How a small helical protein was fitted to spermidine synthase, one design at a time

The target is spermidine synthase from Roseibium sp. TrichSKD4, and the binder is a minibinder of 87 residues.

Target sequence: MVDDHGFNGYTIMDDSDWEIQRHMEAIRAATGRVLKTGLGFGCFVRACLQKPEVDHIDVVEIDRAIIDHFGAEFASNDRVTIHHADAFKFRLDGRQWDMAWHDIYCDGNDGLQSLHGELLIRYRDHVKQQGAWQFPRWAARLWTRCYGEHLVGSPRPSRTSCVE

Starting binder sequence: MSEKEEQMEIFIELYKKKLKLVKLMKKVFEKIVDSGDFESDSEDDKLFEKLQKESDEIYDELFELFQKMKEDGVDVDEVKKVVNKLR

Structure prediction before any mutation:
Amino acid sequence: MVDDHGFNGYTIMDDSDWEIQRHMEAIRAATGRVLKTGLGFGCFVRACLQKPEVDHIDVVEIDRAIIDHFGAEFASNDRVTIHHADAFKFRLDGRQWDMAWHDIYCDGNDGLQSLHGELLIRYRDHVKQQGAWQFPRWAARLWTRCYGEHLVGSPRPSRTSCVE
Amino acid sequence: MSEKEEQMEIFIELYKKKLKLVKLMKKVFEKIVDSGDFESDSEDDKLFEKLQKESDEIYDELFELFQKMKEDGVDVDEVKKVVNKLR
């Protein structure tokens, strides 16, 4: 556990405001071609589609049941492509995005920060900016929780941004 | 009243204030998302940014107070019990 003796472990502080804040910052940062790893309930995609400056959203989701249930509302939307694929194996080739938001679902899994860090590394040369759920660099330093080497090479986040 | 008891009372008051801010942040967030108006000049976006700043300030106050309470020997398990009752 971090040296704050439980504060950063979500046992004392409720991080709901932090997650809301980061979600809004990611939506506000979305522009042009957007990559979303993880579909979730579709909230990010739905919000981004209301922005005229978002040209297209590529969604990468490994779970067919999630795609079938939460992806259905996007099936006829020309600006959304849902790829049934593993984000760690999704073929990158010449793909380029203006913005990426990584949010692969893994409820209660201590390894989630590591996995999001690996995504940040994998996609770093294919995006103009990116961020990931739960693991901003400044938050890790604040609570002495290091997310390990998966943050190596990641762009430095600004103090007002949940990406880079 | 002991110093530890005073610290706990201040912590509870701040924590309740933060919970109220989070509820309001969620409502404003949902309103912005539903409207699709993500421009930073709207009244709802200004309110969201204000709430965000206030929540960050309370978070920092809670963090600093928690560290001092630990230094003064407050039992972390008691803080957890109190927080769980407030949620």
């Amino acid at each position: 556990m971090v040296d704050d003796h439980g504060f950063n472990g979500y046992t004392i502080m409720d991080d709901s405001d932090w997650e809301i804040q980061r979600h809004m910052e990611a939506i506000r940062a979305a522009t042009g071609r957007v990559l979303k790893t993880g579909l979730g309930f579709g909230c990010f995609v739905r919000a981004c589609l209301q922005k005229p400056e978002v040209d297209h959203i590529d969604v990468v989701e490994i779970d067919r049941a999630i795609i079938d249930h939460f992806g259905a509302e996007f099936a006829s939307n020309d600006r959304v492509t849902i790829h049934h694929a593993d984000a760690f194996k999704f073929r990158l080739d010449g793909r380029q995005w203006d913005m990426a938001w990584h949010d692969i679902y893994c409820d209660g899994n201590d390894g989630l920060q590591s996995l999001h860090g690996e995504l940040l590394i994998r996609y770093r040369d294919h995006v103009k900016q990116q961020g990931a759920w739960q693991f901003p660099r400044w938050a890790a330093r604040l609570w002495t929780r290091c997310y390990g080497e998966h943050l190596v090479g990641s762009p430095r986040p600004s103090r007002t941004s949940c990406v880079e | 009243m002991s110093e530890k008891e005073e610290q706990m009372e201040i912590f509870i008051e701040l924590y309740k204030k933060k919970l109220k801010l989070v509820k309001l942040m969620k409502k404003v967030f949902e309103k912005i998302v539903d409207s699709g108006d993500f421009e930073s000049d709207s009244e709802d976006d200004k309110l969201f940014e204000k709430l965000q700043k206030e929540s960050d300030e309370i978070y920092d106050e809670l963090f600093e107070l928690f560290q001092k309470m630990k230094e003064d020997g407050v039992d972390v398990d008691e803080v957890k019990k109190v927080v769980n009752k407030l949620r």

Every structure and every change in binding described here was computed by a model that judges predicted interfaces; none was measured.

The first design was p.Lys18Tyr/p.Phe48Trp/p.Tyr59Met. In the starting binder, Lys18 on helix 1 packed against the target's Met13 and formed a salt bridge with its Asp17. On helix 2, Phe48 lay against target Ile20, Gln21 and Met24, and Tyr59 against Phe7 and Met13. Once these changes were considered, binding was expected to decrease greatly relative to the starting binder, which remained the running best. The model settled on no clear pose, so new contacts could not be read. One likely factor is that tyrosine at 18 gave up the positive charge facing Asp17.

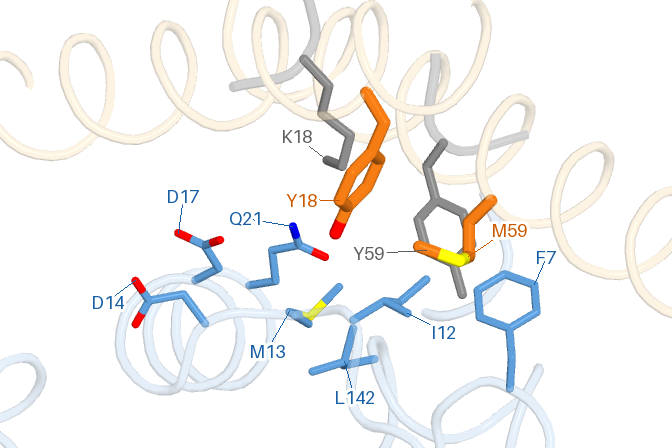
Close-up of p.Tyr59Met and p.Lys18Tyr, with old side chains gray, new ones orange and target residues, including Met13 and Asp17, blue. These views use one predicted model apiece and draw its polar contacts as dashes; the description keeps to bonds found in a majority of the models.

Next came p.Phe29Tyr/p.Glu49Trp/p.Phe66Lys. Phe29 on helix 1 sat among target Ile20, His23, Met24 and Ile27. On helix 2, Glu49 formed a salt bridge with Arg28, and Phe66 packed on Phe7 and Ile12. Versus the running best, this design was probably much the weaker binder, and it was set aside. Its pose was too uncertain to show contacts. Lysine at 66 probably suited its nonpolar neighbors poorly, but the changes at 29 and 49 were not tested apart from it.

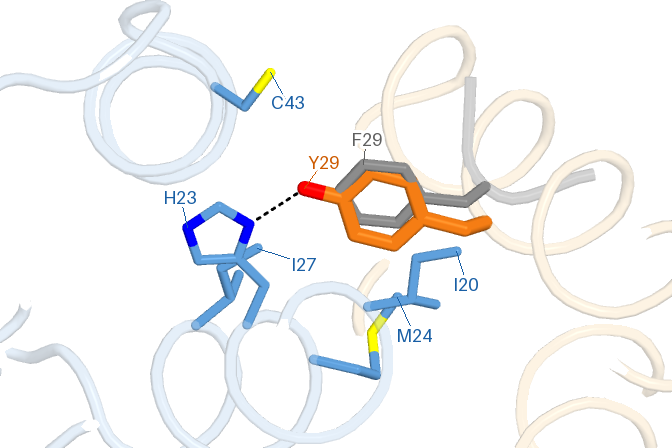
Close-up of p.Phe29Tyr beside target Ile20, His23, Met24, Ile27 and Cys43.

The third design was p.Ser35Asp/p.Lys70His/p.Val79Gln. Ser35, near the end of helix 1, only grazed target Gln50; Lys70 on helix 2 had no steady contact; Val79 on helix 3 packed on Ile12. Predicted outcome: a clear gain of affinity, making this the running best. Asp35 and His70 behaved much as their predecessors had, and Gln79 still packed on Ile12. Elsewhere, the binder's Lys18 gained a hydrogen bond to the backbone of target Asp14, and its Phe66 reached Gly9. These extra contacts may have helped, but they do not show which change was responsible.

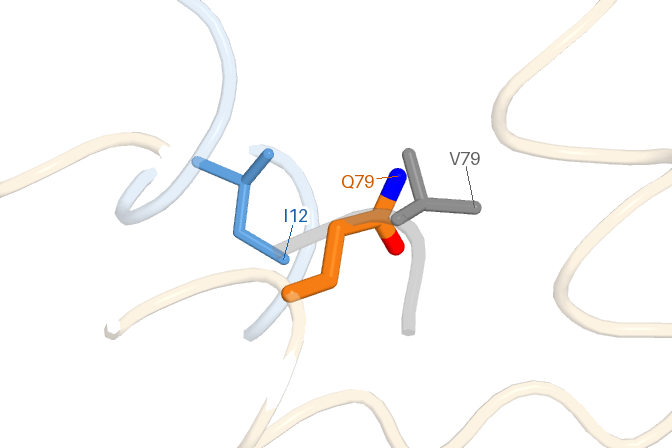
Close-up of p.Val79Gln beside target Ile12.

The new running best was then altered by p.Leu19Arg/p.Gly36Glu/p.Gln79Phe. Leu19 on helix 1 made only slight contact with target Asp14, the loop residue Gly36 gave a backbone hydrogen bond to Gln50, and Gln79 packed on Ile12. With these changes, the predicted association seemed to deteriorate badly, and the design was dropped. No dependable pose emerged. An arginine near Asp14 should have been favorable by charge alone, so the cause probably lay elsewhere, and the contacts do not locate it.

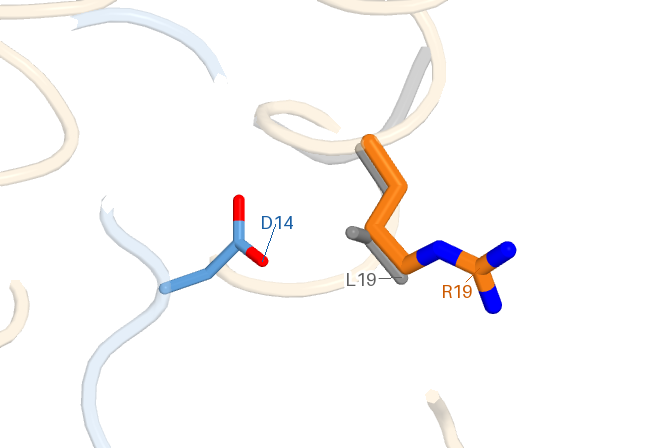
Close-up of p.Leu19Arg near target Asp14, with the variant laid onto the earlier design's pose.

The next design was p.Lys26Gln/p.Asp45Asn. Lys26 on helix 1 packed on target Ile20, while Asp45 on helix 2 held a salt bridge with Arg28. The predicted affinity for the target increased clearly, and both changes were carried forward. Gln26 kept its packing, and Asn45 replaced the salt bridge with a hydrogen bond to Arg28. Binder Arg87 also gained a hydrogen bond to the backbone of Met13, although Gly36 lost its bond to Gln50 and Phe38 its contact with Ala47. It seems that Arg28 could be satisfied here by a neutral polar partner.

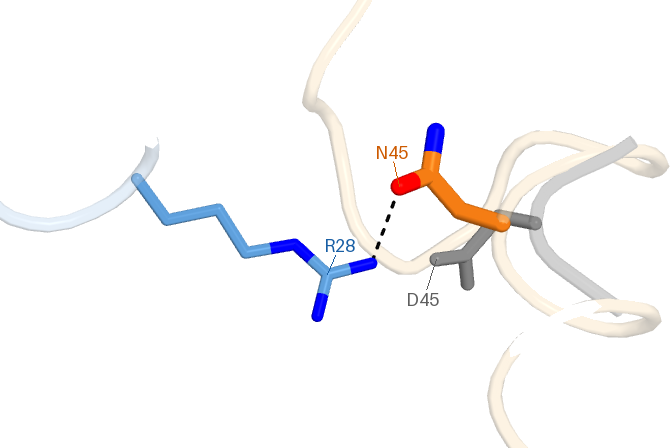
Close-up of p.Asp45Asn beside target Arg28.

On that background came p.Val22Asn/p.Gln52Asn/p.Tyr59Ile. Val22 on helix 1 packed on target Ser16 and Asp17, Gln52 on helix 2 packed on Gln21, and Tyr59 now touched Met13 and Arg137. Once this variant was considered, binding was expected to decrease greatly relative to the running best, which stood unchanged. The model offered no trustworthy contacts. Asparagine at 22 may have been too polar for a place where valine had packed, though the other two changes could equally have contributed.

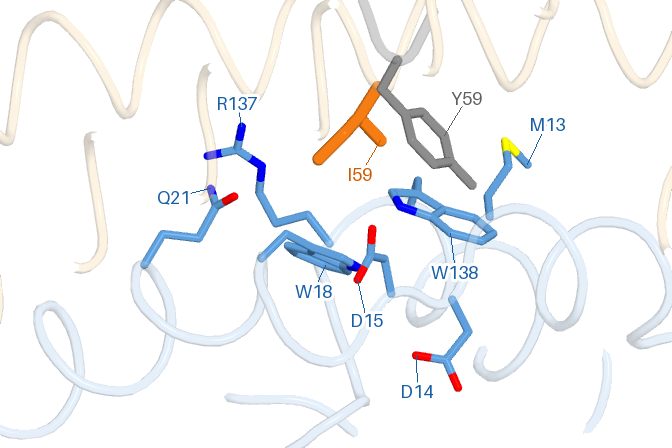
Close-up of p.Tyr59Ile near target Met13, Asp14, Asp15 and Arg137.

The design p.Lys18Glu/p.Phe63Glu/p.Val76Ile followed. Lys18 formed salt bridges with target Asp14 and Asp17 and a hydrogen bond to the backbone of Asp14, although it also lay near the like-charged Arg137. Phe63 on helix 2 packed on Met13, and Val76 on helix 3 packed on Asn8. Versus the running best, this was probably a far weaker binder, and it was not kept. The pose was unresolved. Glutamate at 18 would have set a negative charge against two aspartates, a likely source of repulsion.

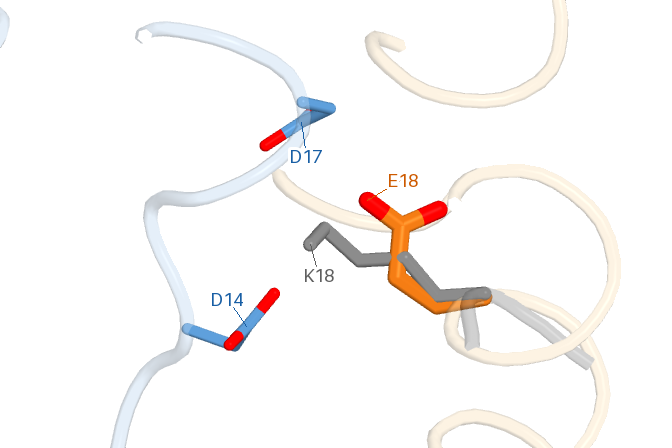
Close-up of p.Lys18Glu near target Asp14 and Asp17, with the variant laid onto the earlier design's pose.

Then p.Val22Ser/p.Phe38Tyr/p.Phe48Trp was tried. Val22 packed on target Ser16 and Asp17, the loop residue Phe38 on Met24, Ile27 and Lys51, and Phe48 on Ile20 and Met24. Predicted outcome: a large loss of affinity, so the running best stayed in place. Contacts could not be assigned with confidence. Tryptophan is bulkier than phenylalanine and may not have fitted at 48, but the trial did not isolate it.

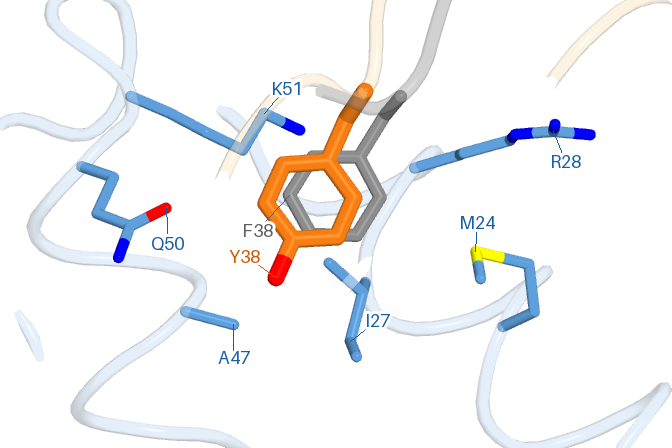
Close-up of p.Phe38Tyr near target Met24, Ile27, Ala47 and Lys51.

The following design was p.Tyr15Lys/p.Met25Leu/p.Leu62Thr. Tyr15 on helix 1 formed a hydrogen bond to the backbone of target Ile12, Met25 packed on Asp17 and Ile20, and Leu62 on helix 2 packed on Met13. With these changes, the predicted association seemed to deteriorate sharply, and they were discarded. Yet all three new side chains kept their predecessors' contacts. The losses were elsewhere: Lys18 lost its salt bridge with Asp14, and Arg87 its hydrogen bond to the backbone of Ile12. The weaker polar network may be part of the answer, but hardly explains so large a fall.

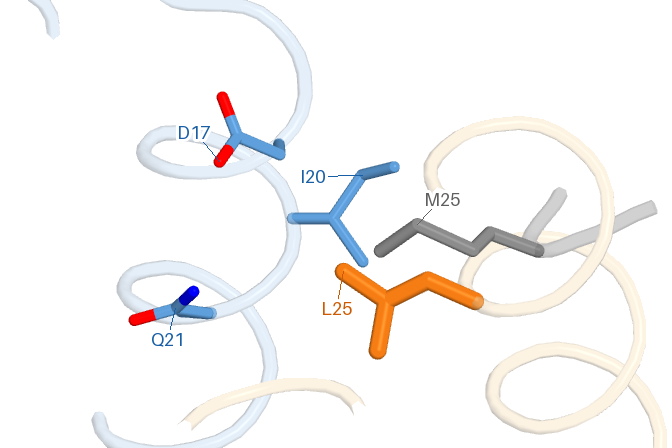
Close-up of p.Met25Leu beside target Asp17, Ile20 and Gln21.

Next was p.Lys80Pro, combined with two changes on helix 1 as p.Gln26Asn/p.Phe29Tyr/p.Lys80Pro. Gln26 packed on target Ile20; Phe29 on Ile20, His23, Met24 and Ile27; and Lys80 on helix 3 on Ile12. The predicted affinity for the target decreased greatly, leaving the running best as it was. Asn26 kept its contact, and Tyr29 gained a hydrogen bond to His23 but lost Ile27. Pro80 had no steady contact. Proline fits poorly within a helix, which may have contributed.

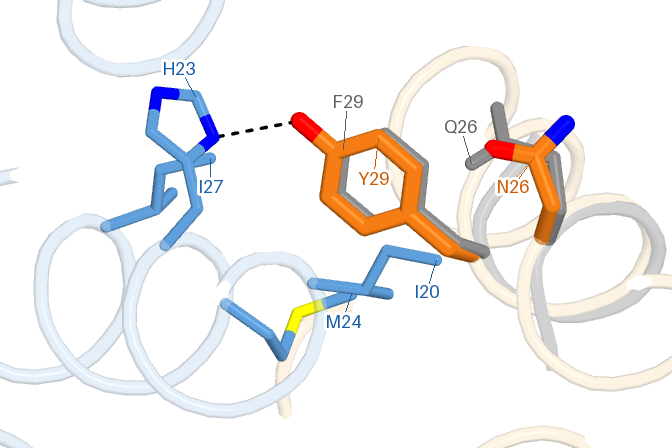
Close-up of p.Phe29Tyr and p.Gln26Asn near target Ile20, His23, Met24 and Ile27, with the old binder laid onto the new pose.

The design p.Val22Asn/p.Tyr59Trp/p.Gln67Glu came next. Val22 packed on target Ser16 and Asp17, Tyr59 on Met13 and Arg137, and Gln67 on helix 2 formed a hydrogen bond to Asp4. Once it was considered, binding was expected to decrease greatly relative to the running best, and the changes were rejected. Asn22 now bonded to Asp14 and Ser16, Trp59 to Asp15, and Glu67 to Tyr10 instead of Asp4. Meanwhile, Phe11 lost Ile12 and Lys18 lost its salt bridge with Asp14. Perhaps the added hydrogen bonds did not repay those losses.

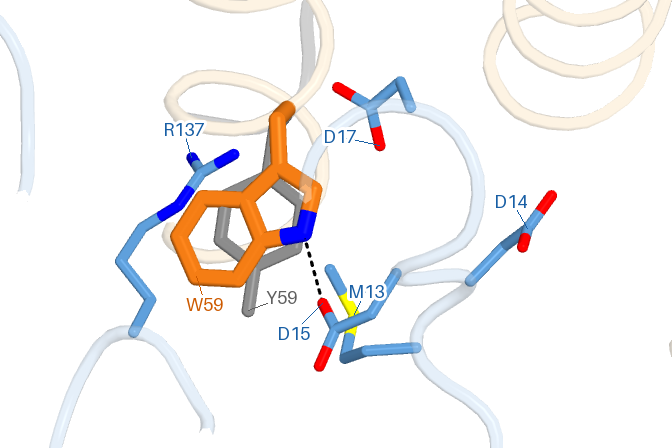
Close-up of p.Tyr59Trp near target Met13, Asp15 and Arg137, with the old binder laid onto the new pose.

Another design combined p.Tyr15Phe/p.Leu19His/p.Phe48Tyr. Tyr15 made its hydrogen bond to the backbone of target Ile12, Leu19 barely met Asp14, and Phe48 packed on Ile20 and Met24. Versus the running best, this was probably much the weaker binder, and nothing was carried forward. No firm pose was available. Phenylalanine at 15 cannot make the side-chain hydrogen bond that tyrosine made, which is one plausible loss among the three changes.

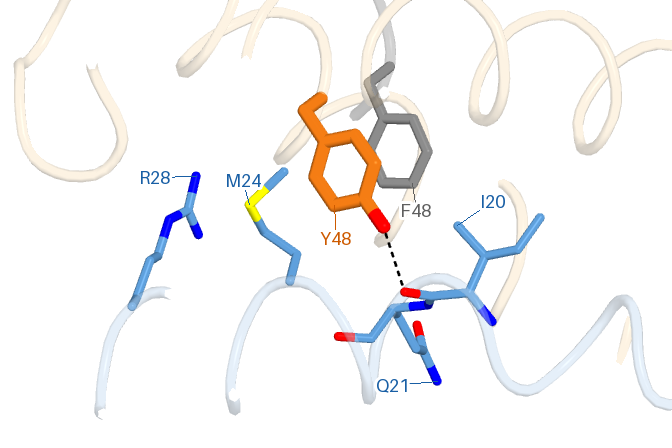
Close-up of p.Phe48Tyr beside target Ile20, Gln21, Met24 and Arg28.

Tyr15 was changed again in p.Tyr15Phe/p.Phe29Trp/p.Phe63Gln. Besides Tyr15's bond to the backbone of target Ile12, the old contacts were Phe29 with Ile20, His23, Met24 and Ile27, and Phe63 with Met13. Predicted outcome: a large loss of affinity, with the running best retained. The interface was again unresolved. The larger tryptophan may have crowded the site around 29, though the loss of Tyr15's hydroxyl is confounded with it.

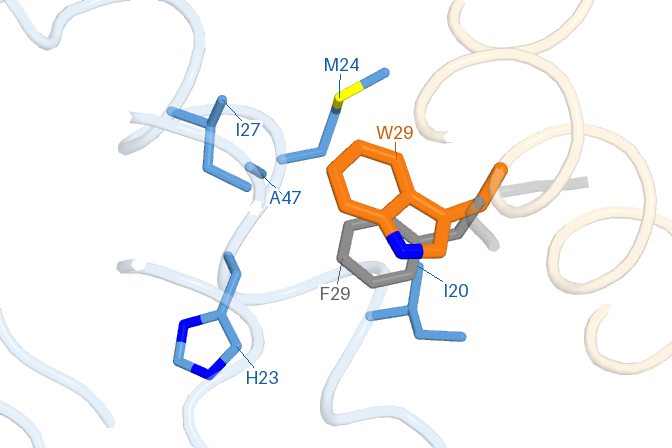
Close-up of p.Phe29Trp near target Ile20, His23, Met24, Ile27 and Ala47.

In p.Tyr15Arg/p.Met25Gln/p.Phe48His, Tyr15 again gave up its bond to the backbone of target Ile12, Met25 its packing on Asp17 and Ile20, and Phe48 its packing on Ile20 and Met24. With these changes, the predicted association seemed to deteriorate strongly, and the design went no further. The model gave no reliable replacement contacts. Polar side chains at 25 and 48 probably suited the nonpolar Ile20 less well.

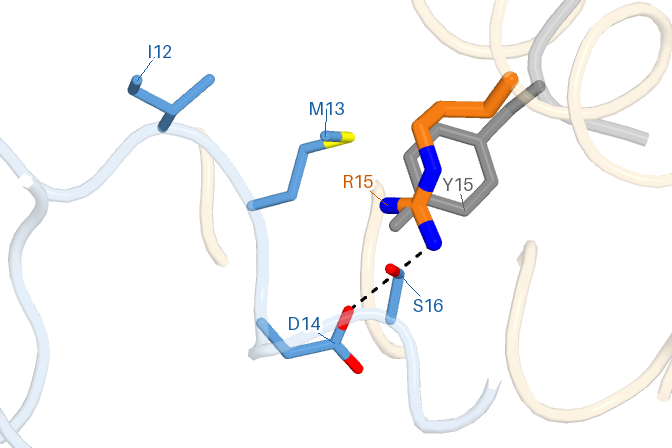
Close-up of p.Tyr15Arg near target Ile12, Met13, Asp14 and Ser16.

The next pair was p.Val33Ile/p.Gln79Ala. Val33 on helix 1 packed on target Ala47 and gave a backbone hydrogen bond to Gln50, while Gln79 packed on Ile12. The predicted affinity for the target decreased, plainly but less drastically than in many earlier designs, and the running best stayed. Ile33 kept both interactions and added Ile27, whereas Ala79 scarcely reached Ile12. Alanine's short side chain may explain part of the loss; Met25 also lost Ile20, and Phe66 lost Asn8.

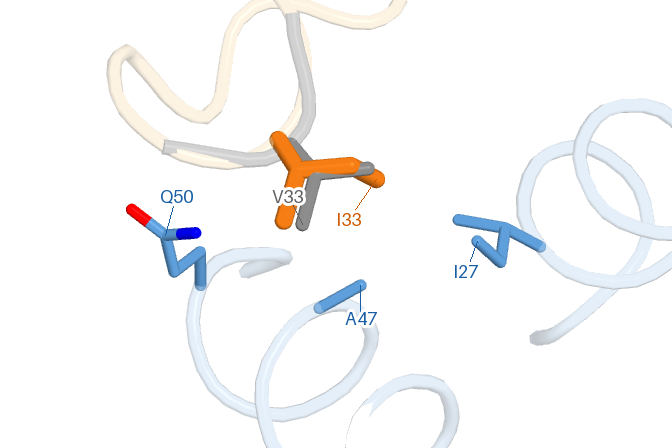
Close-up of p.Val33Ile near target Ile27, Ala47 and Gln50, with the old binder laid onto the new pose.

Then came p.Gly36Pro/p.Tyr59Leu/p.Arg87Glu. Gly36 touched target Gln50 only lightly, Tyr59 packed on Met13 and Arg137, and Arg87, near the binder's end, formed hydrogen bonds to the backbone of Thr11, Ile12 and Met13. Once this variant was considered, binding was expected to decrease greatly relative to the running best, which was kept. Its contacts could not be read. Replacing Arg87 with an oppositely charged side chain may have cost those hydrogen bonds, but the trial cannot separate the three changes.

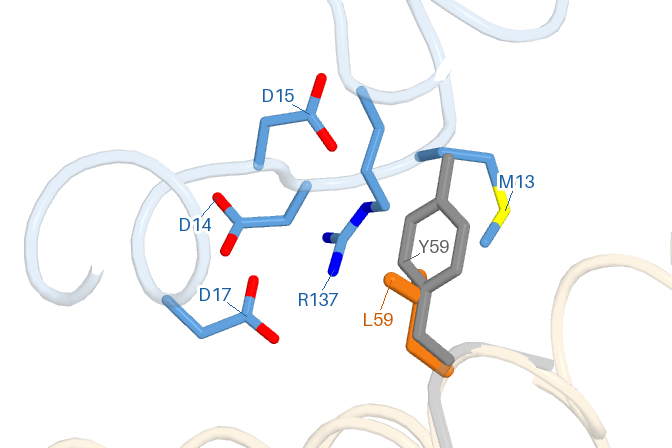
Close-up of p.Tyr59Leu near target Met13, Asp15 and Arg137, with the variant laid onto the earlier design's pose.

The design p.Ser40Lys/p.Gln52Gly/p.Phe63Tyr was made from the same running best. Ser40 in the loop had no steady contact, Gln52 packed on target Gln21, and Phe63 packed on Met13. Versus the running best, it was probably the stronger binder, by a clear margin, and it took that place. Tyr63 kept Met13 and added both packing on Asp4 and a hydrogen bond to its backbone. Lys40 packed on Arg28 despite their like charges, and Gly52 barely touched Gln21. Tyrosine's added hydroxyl is a likely contributor, though not an isolated one.

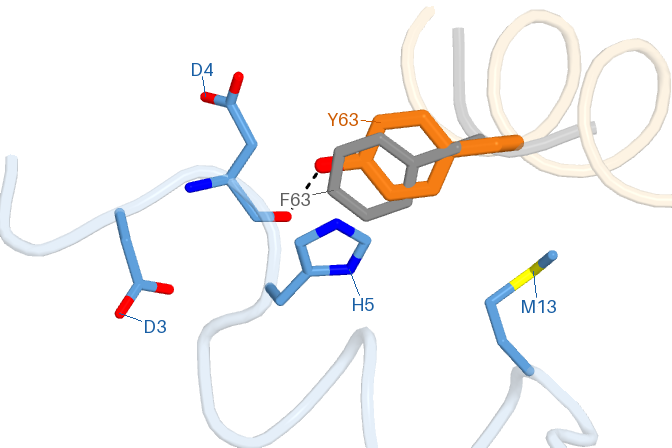
Close-up of p.Phe63Tyr beside target Asp3, Asp4, His5 and Met13.

From there, p.Tyr63Glu/p.Lys80Gln was tried. Tyr63 packed on target Asp4 and Met13 and bonded to the backbone of Asp4; Lys80 packed on Ile12. Predicted outcome: no real change in affinity, so the running best was not replaced. Glu63 only brushed Asp3 and Met13, while Gln80 packed on Tyr10, Thr11 and Ile12 and formed hydrogen bonds to Thr11. The gains at 80 may have offset the losses at 63.

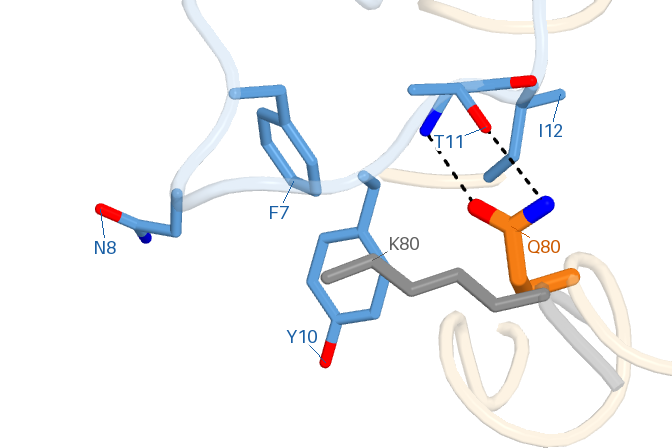
Close-up of p.Lys80Gln near target Tyr10, Thr11 and Ile12.

The best design overall was therefore the one that introduced Lys40, Gly52 and Tyr63, on top of Gln26, Asp35, Asn45, His70 and Gln79 from earlier gains. It was predicted to bind far better than the starting binder, with a confidently modelled interface.

Final binder sequence: MSEKEEQMEIFIELYKKKLKLVKLMQKVFEKIVDDGDFEKDSEDNKLFEKLGKESDEIYDELYELFQKMHEDGVDVDEQKKVVNKLR

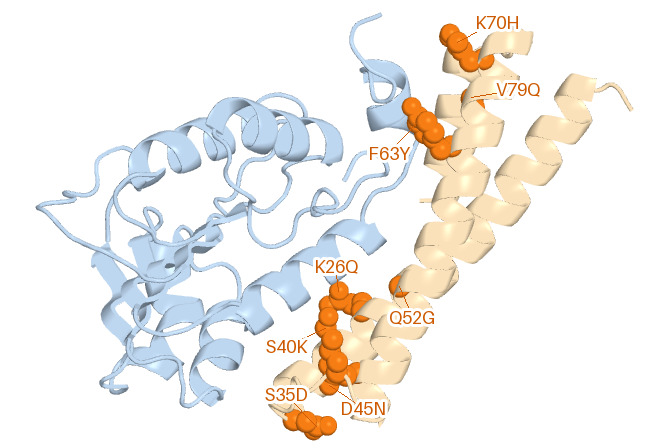
The whole final complex, target pale blue and binder pale orange, with the side chains that differ from the start shown as orange spheres.

What does this target want from a binder? The predictions favor a nonpolar core, with phenylalanine at 29 and 48 against target Ile20 and Met24, and Phe38 beside Ile27, Ala47 and Lys51. Every design that replaced Phe29 or Phe48, even with another aromatic residue, was predicted to be far worse, though always alongside other changes. Val22, Met25 and Tyr59 come with the same advice and the same caveat.

Around that core, polar groups need to match. A positive charge at 18 suits target Asp14 and Asp17, and both replacements there accompanied large predicted losses. Tyr15 and Arg87 hold the backbone near Ile12. At 45, asparagine can serve Arg28 without a charge. Glutamine at 79 appeared in a better design, while phenylalanine and alanine appeared in worse ones. Tyrosine at 63 looks useful but perhaps not essential, since glutamate there, paired with Gln80, came out about level.

The predictions advise against negative charge facing the aspartates, polar or oversized replacements in the nonpolar core, and proline within helix 3. They also warn against counting contacts alone: some designs kept or gained several and still fared much worse. Because the changes were tested in groups, these remain leads to be tested singly, not settled rules.